Biochemist: The target is a DUF7344 domain-containing protein from Halomarina.

Target sequence: MSSQTPPSVDDVFALLTDPDRRAVLSVLREHGSVEERTLARRAAAHQHDSTPDSVNDERVRATRLTFWHVHLPRLDETSLVDHDRSAGQVEPGPAFGRVVPVLEAAAEYAGQHAEND

Starting minibinder: MSEEEERERREAARALMRHLNEFHRAERDGRYSDEERREVKRRLYKAFNHFLRLYDRREREEREARQ

Structural biologist: None of these binders has been made or tested, so all structures and binding effects here are predictions.

Biochemist: Does H24L/F48L improve predicted binding to the target?

Structural biologist: No, it makes it far worse. In the starting design, our reference, H24 on the binder's first helix hydrogen-bonds to target T17, and F48 on its second helix rests against target V9, F13 and V102. The variant has no reliable placement. Leucine can neither make that hydrogen bond nor match an aromatic ring's breadth, so either swap could be responsible.

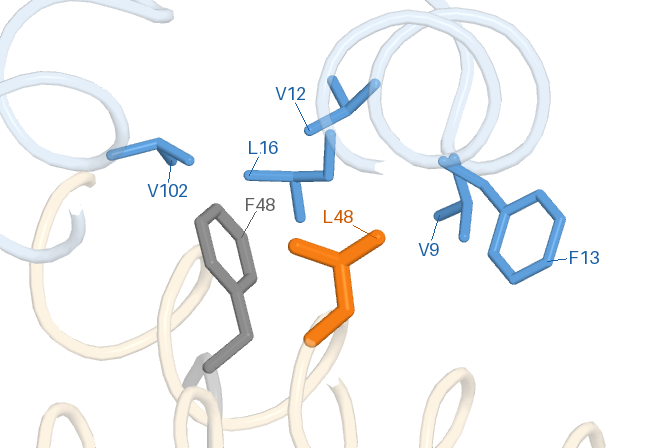
F48L beside target V9, V12, F13, L16 and V102, with the old side chain gray, the new one orange and target residues blue. Here and below, any dashes link polar atoms that lie close in one sampled model; the text goes by what most predictions agree on, which may be fewer bonds.

Biochemist: Is the M17R/L44A variant predicted to bind worse than the reference?

Structural biologist: Yes, much worse. Binder M17, on the first helix, lies against target A105, A106 and Y109, while L44, on the second, meets target F13. The variant's position is uncertain. Arginine brings charge to a largely nonpolar patch and alanine has little reach, but their effects can't be separated.

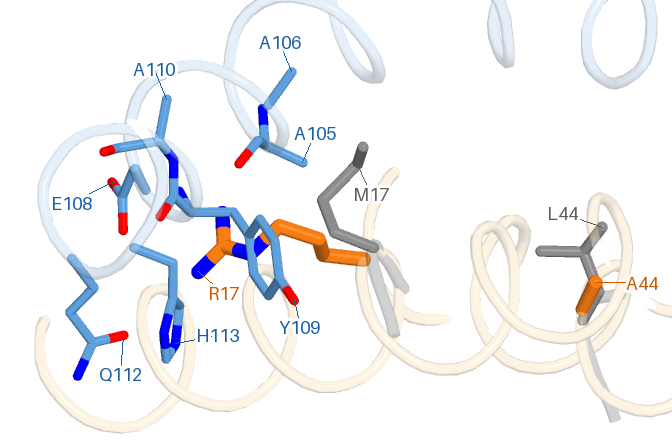
M17R/L44A laid onto the reference pose, with target A105, A106, E108 and Y109.

Biochemist: Does Y45H hurt or help binding in the model?

Structural biologist: It helps, and this design becomes the reference. Y45, on the binder's second helix, touches target V9 and F13 and hydrogen-bonds to both the side chain and backbone of target D10. Histidine keeps all but the backbone bond. A smaller polar ring may sit more comfortably here, though the contacts alone don't explain the gain.

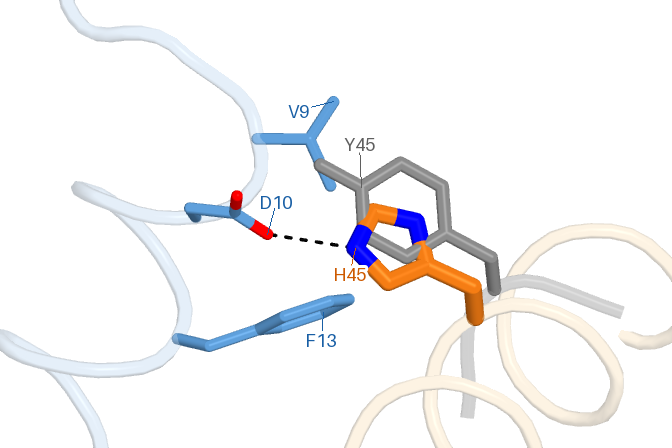
Y45H with target V9, D10 and F13.

Biochemist: Could F51M cost the binder some of its predicted grip?

Structural biologist: Yes, the grip loosens sharply. F51, on the binder's second helix, covers target P101 and A105, and with methionine no convincing complex emerges. Both side chains are hydrophobic, so I infer that the flat, rigid ring matters against these small target residues.

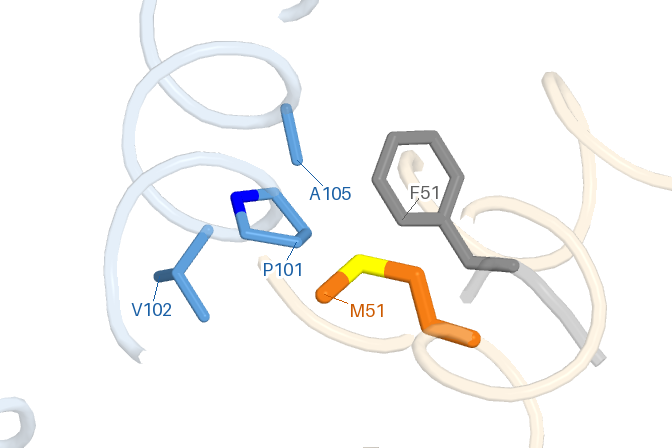
F51M with target P101, V102 and A105.

Biochemist: Consider R10N. Is it expected to raise, lower or preserve binding?

Structural biologist: It lowers it greatly. R10, on the binder's first helix, only grazes target E108 and Q112, yet the variant can't be placed reliably. Such light contact doesn't explain the loss. Perhaps the positive charge helps near an acidic surface, or asparagine's weaker helix preference unsettles the binder.

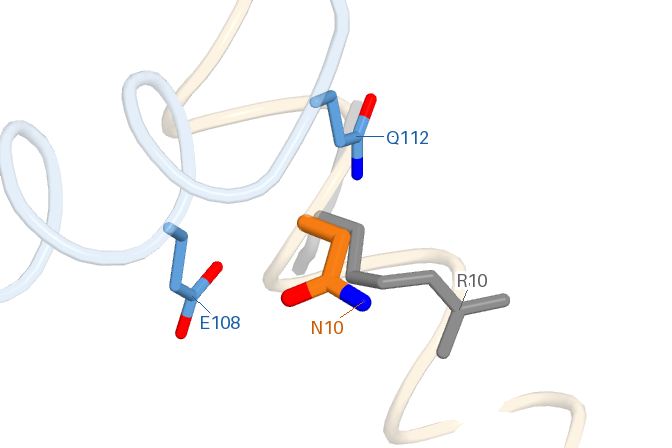
R10N laid onto the reference pose, with target E108 and Q112.

Biochemist: Is Y55M neutral as far as computed binding goes?

Structural biologist: No, it's highly detrimental. Y55, late in the binder's second helix, leans on target P101 and E104, and the methionine variant has no dependable pose. Aromatic rings stack well on proline, which a flexible chain probably can't imitate. The hydroxyl is lost too.

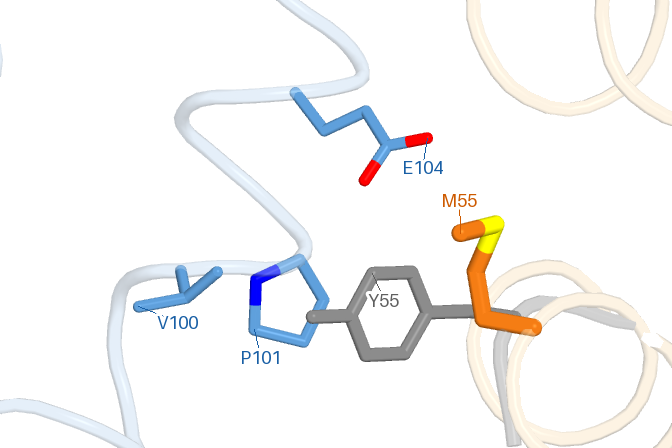
Y55M laid onto the reference pose, with target V100, P101 and E104.

Biochemist: Does H24L/F48L improve predicted binding now that the reference carries H45?

Structural biologist: No, it again makes it far worse. The swaps remove the histidine that bonds to target T17 and the ring against target V9, F13 and V102, and the binding mode is again unresolved. H45 doesn't rescue the pair.

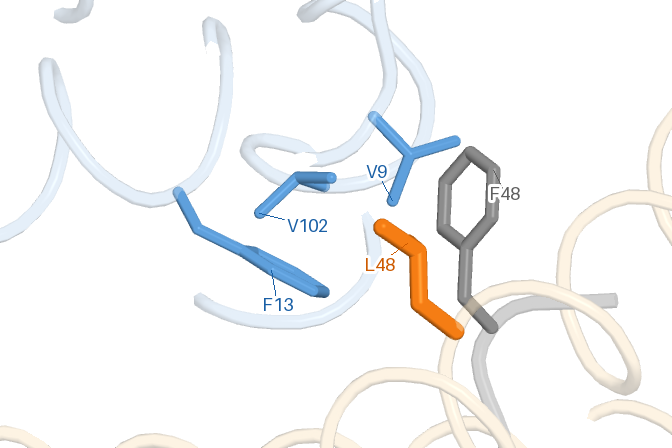
F48L with target V9, F13 and V102.

Biochemist: Is the K41F variant expected to bind worse than the reference?

Structural biologist: Yes, by a wide margin. K41, on the binder's second helix, forms a salt bridge with target D10, and the variant finds no trustworthy fit. Phenylalanine can't pair with a carboxylate, and its bulky ring may also keep water away from that charge.

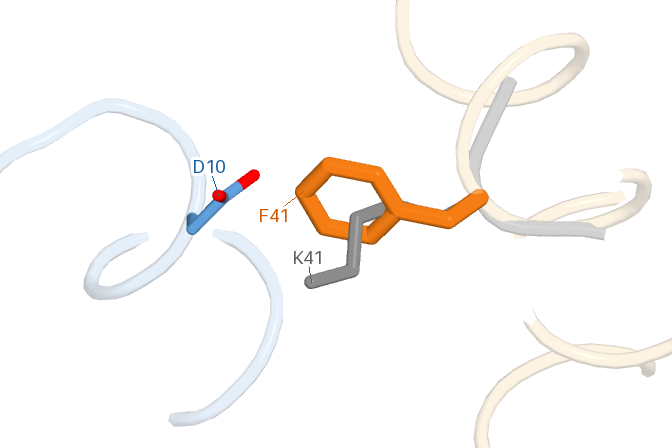
K41F laid onto the reference pose, with target D10.

Biochemist: Does L52F hurt or help modelled binding?

Structural biologist: It hurts. L52, on the binder's second helix, sits against target P101. Phenylalanine instead meets target V9, V12, R98 and V102, and the whole binder shifts. Binder L20 trades target F13 for R22, while binder A13 and R14 leave target A105 and Y109. New contacts form, including binder H24 with target P19, but the larger ring seems to push the binder out of a better arrangement.

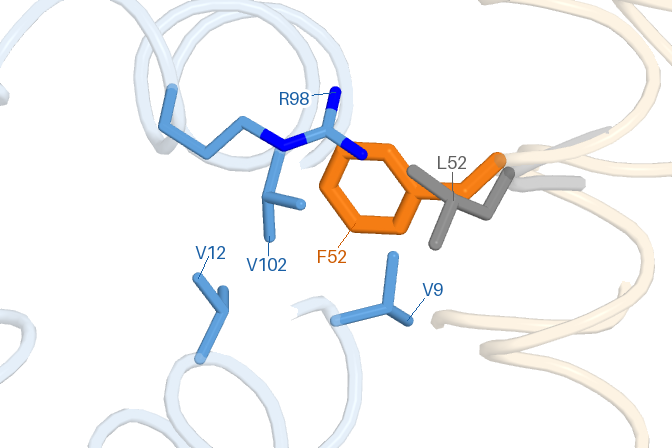
L52F with the old binder laid onto the new pose, beside target V9, V12, R98 and V102.

Biochemist: Could F23S weaken the predicted grip?

Structural biologist: No, it stays about the same. F23, on the binder's first helix, touches target F13 and T17, whereas serine makes no lasting contact. Elsewhere, binder K41 loses its bridge to target D10 and H45 leaves target V9, but binder R58 pairs with target E104, and binder R10 and R14 settle against target E108 and Q112. These shifts may offset one another. The reference stays unchanged.

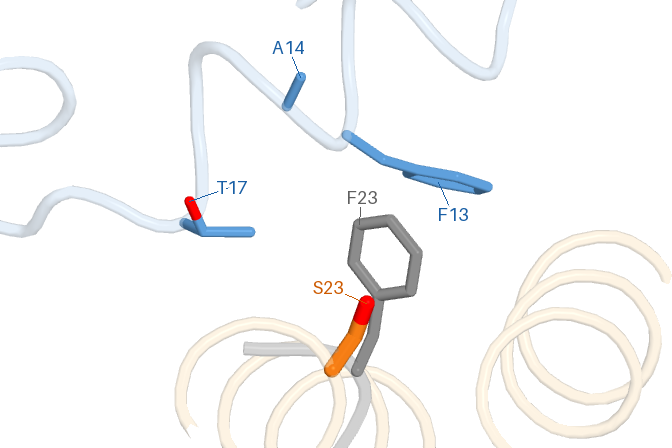
F23S with target F13, A14 and T17.

Biochemist: Consider H45R. Does it raise, lower or preserve predicted binding?

Structural biologist: It lowers it substantially. Arginine might seem a natural partner for target D10, but it loses histidine's hydrogen bond there and the contact with target V9, keeping only target F13. The binder's K41 salt bridge, H24 hydrogen bond and L20 contact with target F13 also disappear. Since tyrosine and histidine both fare better, this site probably prefers a ring that can hydrogen-bond.

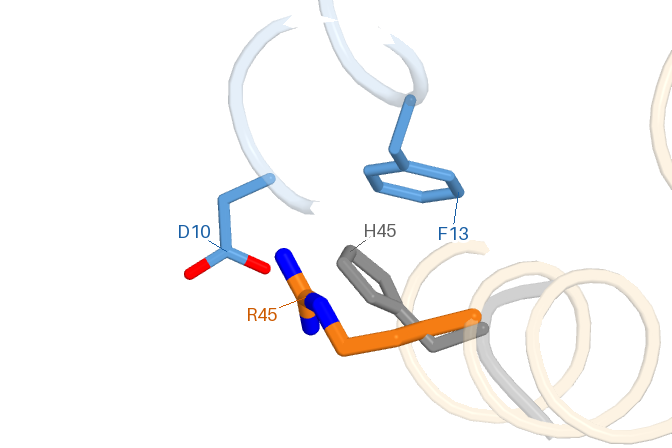
H45R with the old binder laid onto the new pose, beside target D10 and F13.

Biochemist: Is R9S/Y55F a neutral change in the predictions?

Structural biologist: No, it's very detrimental. R9, on the binder's first helix, just brushes target E108 in this reference, and Y55 lies on target P101 and E104. The variant has no credible placement. Phenylalanine keeps the ring, so the missing hydroxyl could matter, but so could the loss of arginine's charge near the target's glutamates.

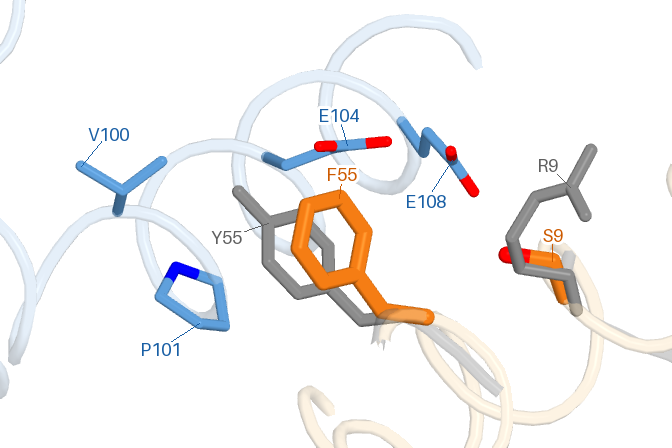
R9S/Y55F laid onto the reference pose, with target V100, P101, E104 and E108.

Biochemist: Does F48V improve computed binding?

Structural biologist: No, it makes it much worse. Without the ring against target V9, F13 and V102, the binder has no well-defined seat. Valine is probably too short to span that patch, and it favors helices less. This single swap suggests that F48L could have contributed to the earlier losses, without clearing H24L.

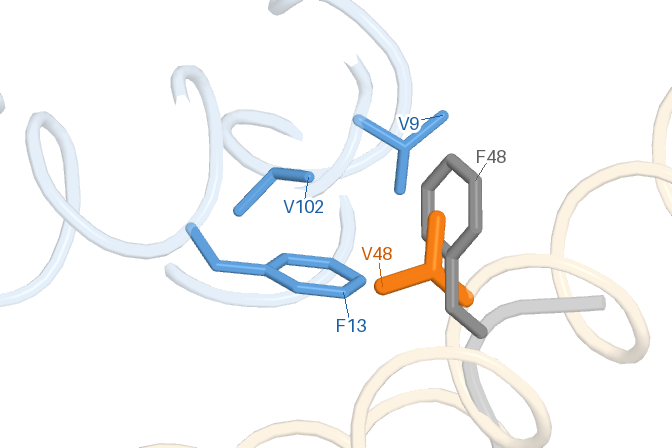
F48V laid onto the reference pose, with target V9, F13 and V102.

Biochemist: Is the F23Q variant predicted to bind worse than the reference?

Structural biologist: No, they're comparable, and the reference stands. Glutamine only skims target F13 and T17, where phenylalanine made firm contact. Binder R58 gains a salt bridge to target E104, while binder E6 comes near the like-charged target E108. With serine also tolerated, the ring at 23 looks dispensable.

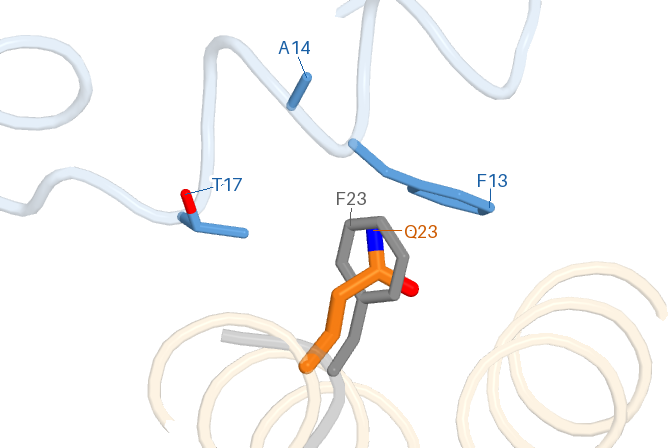
F23Q with target F13, A14 and T17.

Biochemist: Is L16V/M17F expected to hurt or help binding?

Structural biologist: It hurts badly. On the binder's first helix, L16 has only a glancing contact with target A105, while M17 fits against target A105, A106 and Y109. The variant's pose is uncertain. A stiff ring may not fit where methionine bends, or valine may weaken the helix. M17 has never been swapped alone, so its importance remains an inference.

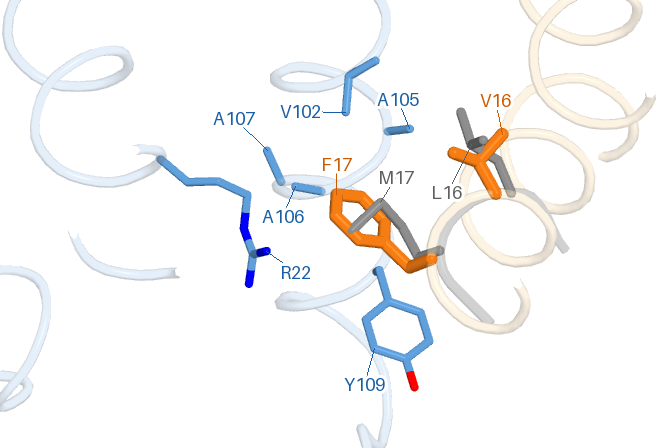
L16V/M17F laid onto the reference pose, with target R22, V102, A105, A106 and Y109.

Biochemist: Could F48Y cost the binder some of its modelled grip?

Structural biologist: No, the grip tightens, and this design becomes the reference. Tyrosine meets the same target residues as phenylalanine: V9, F13 and V102. It preserves the ring that leucine and valine lack. No new hydrogen bond appears, so the contacts leave the hydroxyl's benefit unexplained.

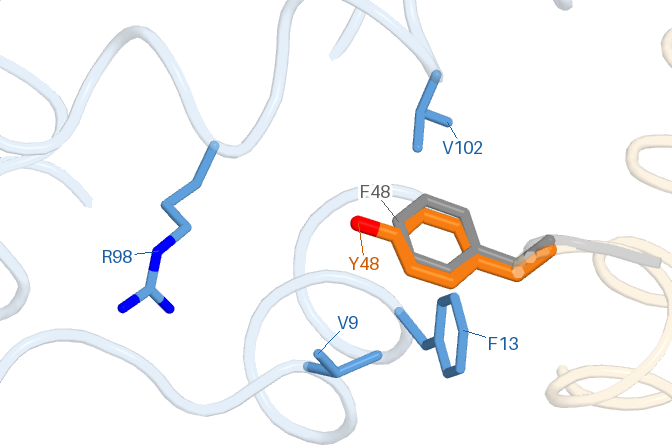
F48Y with target V9, F13, R98 and V102.

Biochemist: Consider E11A/N21F. Does it raise, lower or preserve predicted binding?

Structural biologist: It raises it, so both swaps are kept. Both lie on the binder's first helix. Position 11 makes no persistent target contact with either residue. N21 scarcely reaches target Y109, whereas F21 rests against it. That aromatic pairing is a plausible cause, but alanine could also help by stabilizing the helix or removing a negative charge, and neither swap is isolated.

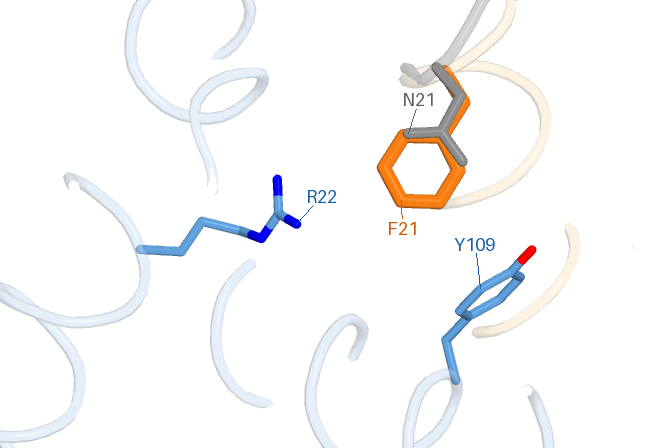
N21F with target R22 and Y109.

Biochemist: Which design is best overall?

Structural biologist: The one carrying E11A/N21F/Y45H/F48Y. It is predicted to bind far better than the start, with a confidently modelled interface.

Final sequence: MSEEEERERRAAARALMRHLFEFHRAERDGRYSDEERREVKRRLHKAYNHFLRLYDRREREEREARQ

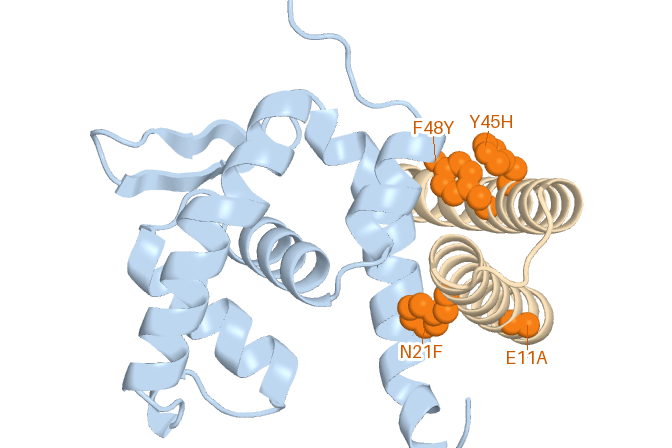
The final complex, with the target pale blue, the binder pale orange and side chains that differ from the start as orange spheres.

Biochemist: What does this target want from a binder?

Structural biologist: The predictions favor two helices covering a hydrophobic surface, with polar partners around it. On the binder's second helix, they favor an aromatic ring at 48, preferably tyrosine, against target V9, F13 and V102. Around target P101, they favor phenylalanine at 51, leucine at 52 and tyrosine at 55. Target D10 is best served by lysine at 41 and histidine at 45.

On the first helix, the favored design sets M17 against target A105, A106 and Y109, F21 against target Y109, and H24 in a hydrogen bond with target T17. Binder L20 and L44 together cover target F13. Support for these choices comes from paired swaps or contacts alone. Binder arginines at 9, 10 and 58 form salt bridges in the E104 and E108 region of the target, though only R10 was swapped by itself. Position 23 tolerates serine or glutamine despite lying at the interface.

The predictions argue against replacing the rings at 48, 51 or 55 with aliphatic chains, putting phenylalanine at 52, removing the positive charge at 10 or 41, and placing arginine at 45 simply because an aspartate is nearby.